# Nanobody mutations against a VOC domain-containing protein

A phenylalanine in a loop of the target sits at the heart of this site, surrounded by aromatic and aliphatic side chains from the nanobody. The target is a VOC domain-containing protein from the Terrabacteria group. Nothing here is measured experimentally: structures and binding effects alike are computational predictions.

Target sequence: MTVPALNSVAWFEFGTDQPEKVKEFYGELFDWRYVLNTNTPGVTYHSVMTPGAQQPTGGVWESEGKFPNYAIFHVLVQDVAATVKRAGELGAKVLMEPASDSAGFTFARLQDTAGNHFGVFSVPAP

Starting nanobody (VHH): QLQLVESGGGLVQAGGSLRLSCTASGFAYFMGWFRQGPGKEREFVASIDSESGRGYYADSVKGRFTISRDNAKNTLYLQMNSLKSEDTAVYYCATLTPGFFAIMQGKPGGYWGKGTRVTVSS

Structure prediction before any mutation:
Amino acid sequence: MTVPALNSVAWFEFGTDQPEKVKEFYGELFDWRYVLNTNTPGVTYHSVMTPGAQQPTGGVWESEGKFPNYAIFHVLVQDVAATVKRAGELGAKVLMEPASDSAGFTFARLQDTAGNHFGVFSVPAP
Amino acid sequence: QLQLVESGGGLVQAGGSLRLSCTASGFAYFMGWFRQGPGKEREFVASIDSESGRGYYADSVKGRFTISRDNAKNTLYLQMNSLKSEDTAVYYCATLTPGFFAIMQGKPGGYWGKGTRVTVSS
């Protein structure tokens, strides 16, 4: 089992009002496969299985036209709050403040100095 | 923590109008309006893209409601026209949670205001 390196891209995501077109395109081009997430009521989300992966590497969120379309990456970091502070010192804007779930995952969304959106997250401490 | 405070609710006759306001204690890029009617689950009403100013709407309110934002005041607005009895609800201002964040939390989430009550009488 391979654990993603800290500061590596560990998840990608499409947000789209046309999820069937997105899934078909990348499925035909790269042989990606999809698994519907059934664990979150009110959210339609497919996990992406890329060739050779033993677990999902990304997702396709059906925005239903409630959100601008996007394709972004998420970086796994040791400490989201510290990363967000450091990003601000480098000129980034915070689009979604750090938030944690009950299991100890923490997430934020940022805008870099060129206007691109990306995410950061951390996993629970051992 | 980001705080969201709604105002502008009240009693209005069917066909009337109201304007709701939501003041945020800091910058929040992804914001929208939700509502919860009597005996119903909370539902999406509208959201705004803060860069373009483009609004996104639930089908039930398209053409009647307009979302807007004053970035200088950190204030989100909802102009509600041609109100119907079905619009009776507590209206909440909230930050929006994109799919990744929602999936990892196991629910649609974000910061929420306490709500402002809108009652539409016939």

Residues are numbered sequentially along each chain, without an antibody numbering scheme. The loop phenylalanine is target F67, which initially meets binder F30, Y56, L96 and P98. Binder F100, F101 and M104 gather around target F107 on a strand, while binder S47 and E51 hydrogen-bond to the target's K66 backbone and to Q111, respectively. Each variant is made from the running best and compared with it.

## T97->G

T97->G is predicted to impair binding, so the starting design remains the running best. Binder T97 only grazes target W61 and M96, yet with glycine the complex cannot be placed reliably. Such light contacts explain little. The branched threonine may help shape the long binding loop, which glycine would make more flexible.

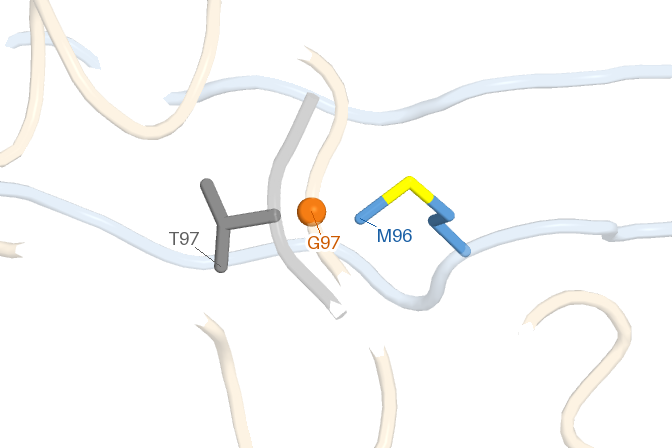
T97->G near target M96, with the old side chain in gray, the new one in orange and target residues in blue. These views use one predicted model apiece and draw its polar contacts as dashes; the text counts only contacts that most of the models share.

## Y56->K

With Y56->K, computed binding goes down sharply, and the mutation is dropped. Binder Y56 lies along the target loop formed by G65, K66, F67 and P68, whereas the lysine variant has no dependable binding geometry. A flexible chain probably cannot replace the broad face of the ring, and its positive charge may be unwelcome beside target K66.

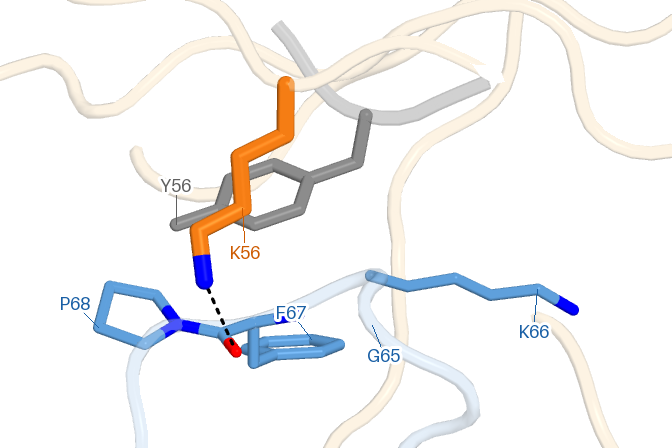
Y56->K with target G65, K66, F67 and P68.

## I103->V

I103->V comes out ahead in the prediction and becomes the running best. Binder I103 rests against target N37, V43 and Y45. Valine, shorter by one carbon, keeps the Y45 contact and forms a backbone hydrogen bond to target T40. Elsewhere, binder M104 gains contact with target D101, while binder F100 loses target W11. The smaller side chain may let the loop settle differently while still covering the tyrosine.

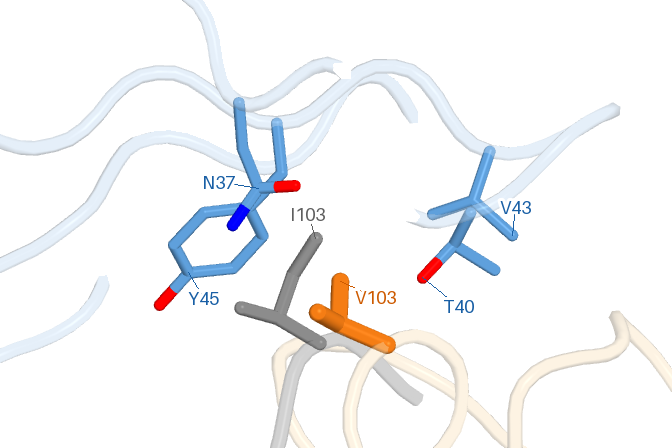
I103->V with target N37, T40, V43 and Y45.

## D49->R

Predicted affinity is much lower with D49->R, so aspartate stays. In the running best, binder D49 makes only glancing contact with target P68. The arginine variant yields no trustworthy model of the complex. Arginine is much longer and reverses the charge, and either change could disturb the fit against this target loop.

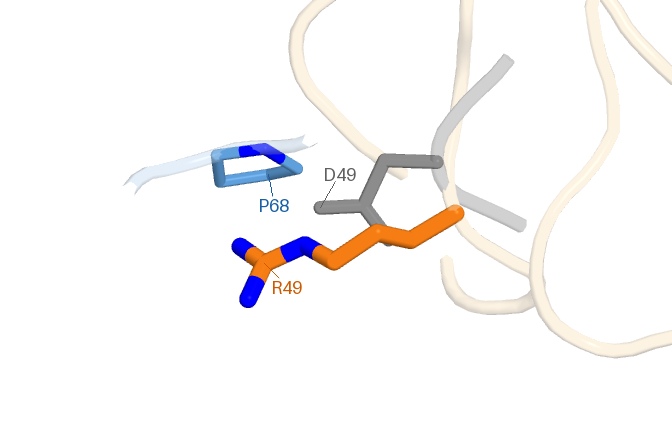
D49->R beside target P68.

## Y56->H

The modelled interaction gets far weaker with Y56->H, and tyrosine is retained. The contacts of binder Y56 with target G65 through P68 give way to an uncertain placement of the nanobody. Histidine is aromatic, but smaller and more polar. Together with the lysine result, this suggests that the target loop needs the larger, more hydrophobic surface of tyrosine.

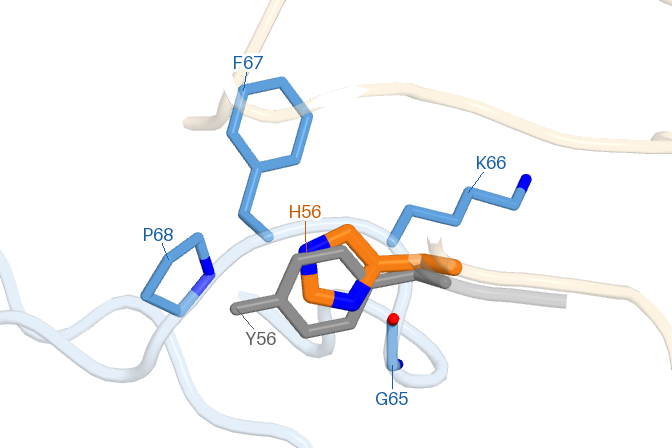
Y56->H against target G65, K66, F67 and P68.

## D49->I

D49->I falls far behind in the prediction and is set aside. A hydrophobic side chain might seem a good partner for target P68, which binder D49 just brushes, but no reliable complex emerges. Since neutral isoleucine and positive arginine both fare badly, charge reversal cannot be the whole explanation. The small size or polarity of aspartate may support the local binder structure, though its target contact does not show this.

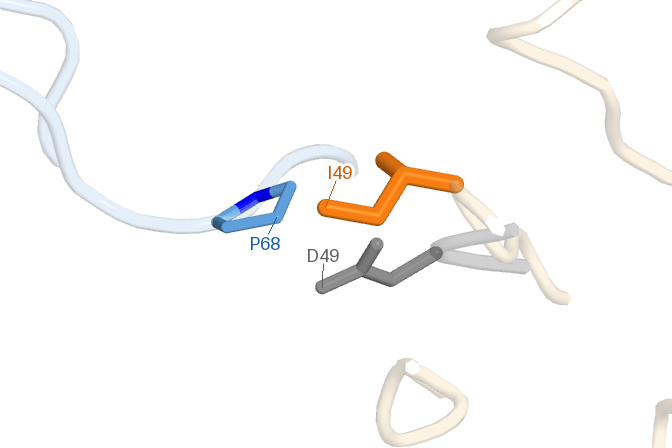
D49->I beside target P68.

## E51->Y

E51->Y is predicted to impair binding severely, leaving the running best unchanged. Binder E51 hydrogen-bonds to target Q111, and with tyrosine the binding arrangement becomes uncertain. A plausible reading is that the bulky ring cannot reproduce the carboxylate's bond and is hard to accommodate at this polar spot.

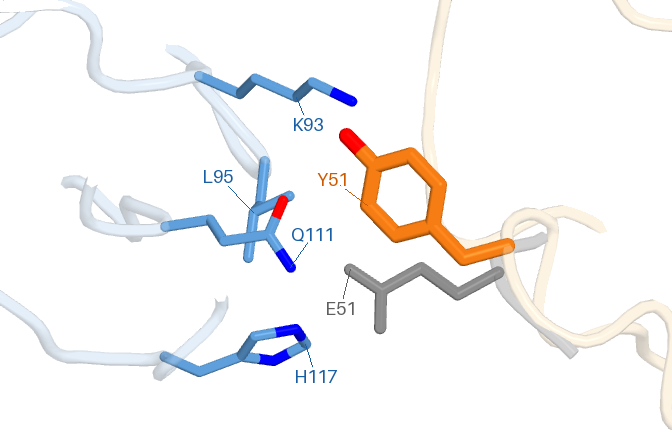
E51->Y, with the variant laid onto the earlier design's pose, near target K93, L95, Q111 and H117.

## P108->V

Computed binding goes up with P108->V, which joins I103->V in the running best. Binder P108 skims target P41 and V43, while valine makes similarly faint contact with target K66. These contacts do not explain the gain. Removing the proline ring may allow a more suitable backbone shape near the end of the long loop.

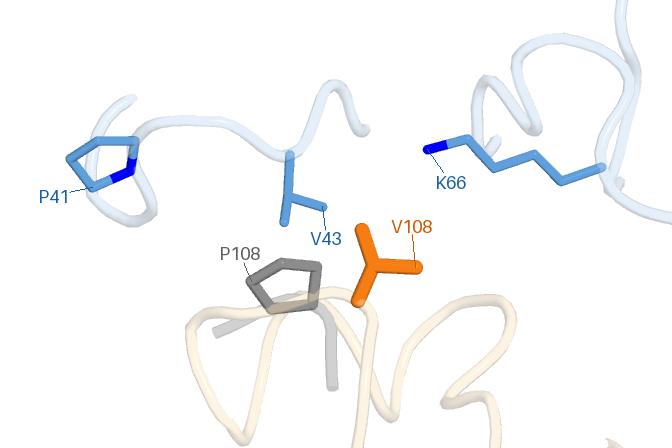
P108->V with target P41, V43 and K66.

## G106->I

For G106->I, predicted affinity is lower, and glycine is kept. Binder G106 lies at the fringe of target T40, whereas isoleucine lightly meets target D101. The added hydrophobic bulk therefore finds no substantial partner. Glycine may permit a turn that a branched residue resists, but the contacts leave the cause open.

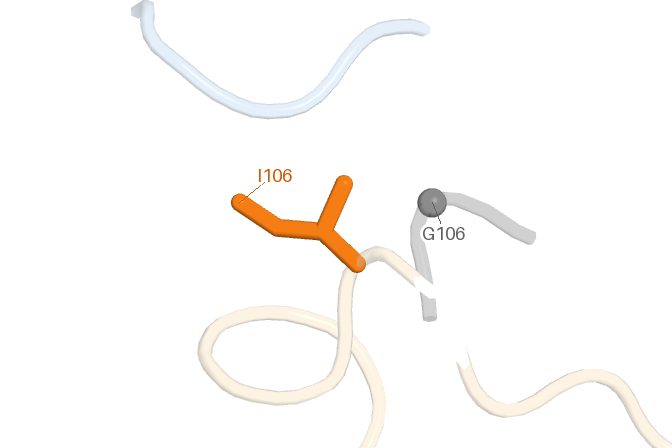
G106->I, with the old binder laid onto the new pose and no target residue close enough to be drawn.

## F30->Y

The modelled interaction gets stronger with F30->Y, and it is carried forward with both valines. Binder F30 sits against target F67, L95 and M96. Tyrosine preserves all of this and adds a hydrogen bond to target R109. The likely benefit is that the ring still covers the hydrophobic patch while the new hydroxyl reaches a polar partner at its edge.

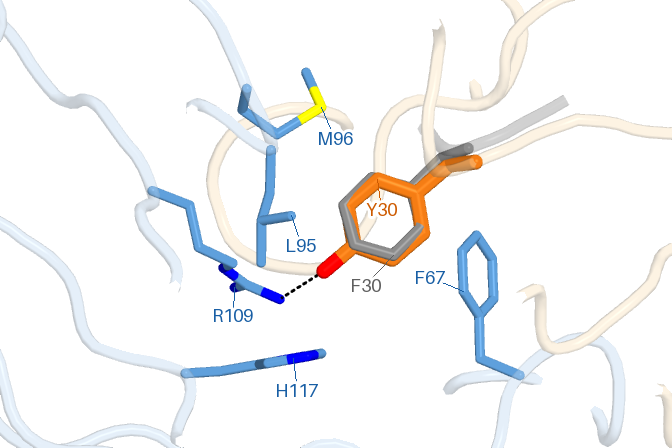
F30->Y among target F67, L95, M96, R109 and H117.

## A102->L

A102->L sends computed binding steeply down and is not kept. Binder A102 contacts target V43. Leucine retains that contact, reaches target W61 and makes a backbone hydrogen bond to target T40.

Its neighbours change partners too. Binder P98 gains target R109, and binder F100 gains target W11 and F121 but loses Y45. Binder F101 loses target R109, and binder M104 loses target A99. The larger side chain seems to push the loop into a less favorable arrangement, despite its own added contacts.

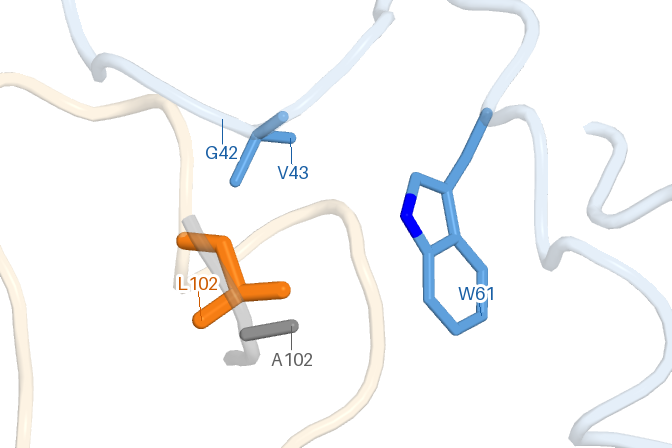
A102->L with target G42, V43 and W61.

## P98->S

P98->S comes out far behind in the prediction, so proline remains. Binder P98 nestles against target W61, F67 and M96. Serine keeps the aromatic contacts, loses M96 and hydrogen-bonds to target R109. Hydrogen bonds also appear from binder Y30 to target H117 and from the binder G99 backbone to target Y70.

Meanwhile, binder E51 loses its bond to target H117, and binder F101 loses contact with target R109. The new polar bonds apparently cannot make up for these losses and for the rigid, nonpolar ring of proline.

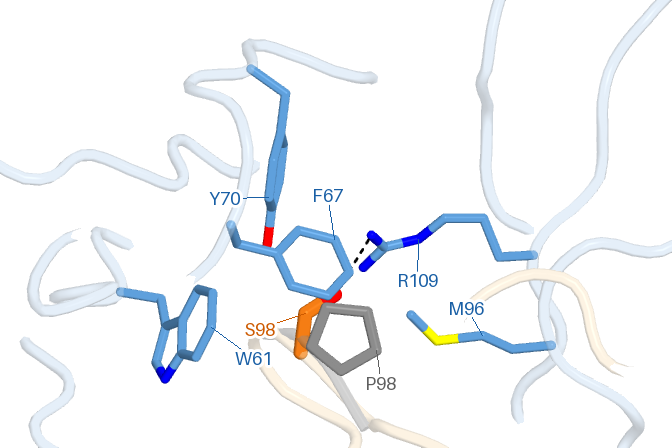
P98->S among target W61, F67, Y70, M96 and R109.

## E51->S

Predicted affinity is lower with E51->S, and the running best stands. Binder E51 now hydrogen-bonds to both target Q111 and H117, while serine holds no lasting contact with the target. It is probably too short to span the gap. Binder V103 regains a backbone hydrogen bond to target T40, which does not appear to compensate.

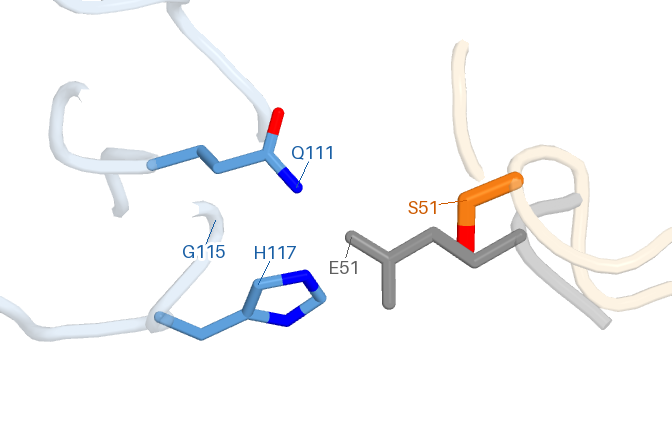
E51->S with target Q111, G115 and H117.

## E51->G

Under E51->G, the modelled interaction gets weaker, and glutamate again stays. Glycine gives up the bonds to target Q111 and H117 with no steady replacement, and the backbone bond from binder V103 to target T40 reappears. The resemblance to serine suggests that the missing glutamate bonds matter more than glycine's flexibility.

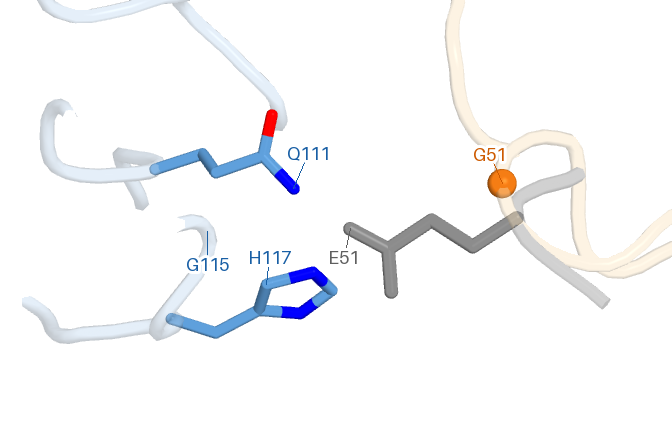
E51->G with target Q111, G115 and H117.

## E51->L

E51->L is predicted to impair binding greatly and is discarded. Leucine leans on target Q111, but its side chain cannot form the hydrogen bonds that binder E51 makes to Q111 and H117. Like tyrosine, it carries a larger penalty than serine or glycine. Placing a bulky, largely nonpolar group against these polar residues may cost more than leaving the space empty.

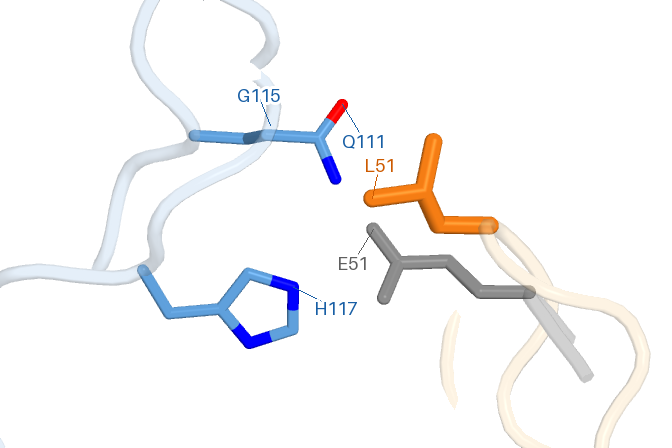
E51->L with target Q111, G115 and H117.

## F30->Y + I103->V + P108->V

The overall best design carries F30->Y + I103->V + P108->V. Its predicted affinity is much higher than that of the start, although confidence in the modelled interface is only moderate.

Final nanobody: QLQLVESGGGLVQAGGSLRLSCTASGFAYYMGWFRQGPGKEREFVASIDSESGRGYYADSVKGRFTISRDNAKNTLYLQMNSLKSEDTAVYYCATLTPGFFAVMQGKVGGYWGKGTRVTVSS

In this model, binder V103 contacts target V43 and Y45, and binder V108 contacts target G42. The backbone bond from V103 to target T40 is absent, so it is not a dependable feature of that mutation.

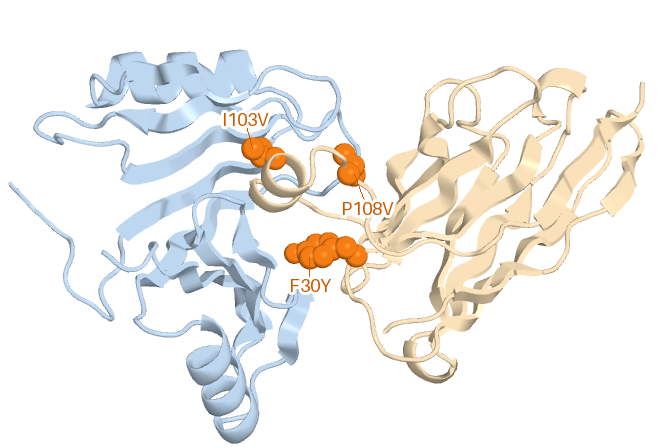
The whole final complex, with the target in pale blue, the binder in pale orange and the side chains that differ from the start as orange spheres.

## What the target wants from a binder

The predictions favor rings around target F67. Binder position 56 suits a tyrosine lying along the G65 to P68 loop, and position 98 suits a proline against target W61, F67 and M96. At position 30, tyrosine combines hydrophobic coverage with a hydrogen bond to target R109. Among the polar positions, the predictions favor glutamate at 51, long enough to reach target Q111 and H117, and aspartate at 49, for reasons the contacts leave unclear.

Binder F100, F101 and M104 cover the strand surface around target F107, while binder Y29, F44, S47 and L96 supply further contacts, though none of these positions is varied here. In the long loop, the favored residues are modest in size: threonine at 97, alanine at 102, glycine at 106 and valine at 103 and 108.

The predictions argue against added bulk at binder positions 49, 102 and 106, glycine at 97, lysine or histidine at 56, and short or hydrophobic replacements at 51. They also disfavor trading the proline at 98 for new hydrogen bonds. An added polar contact fares best when the existing hydrophobic fit survives, as it does at position 30.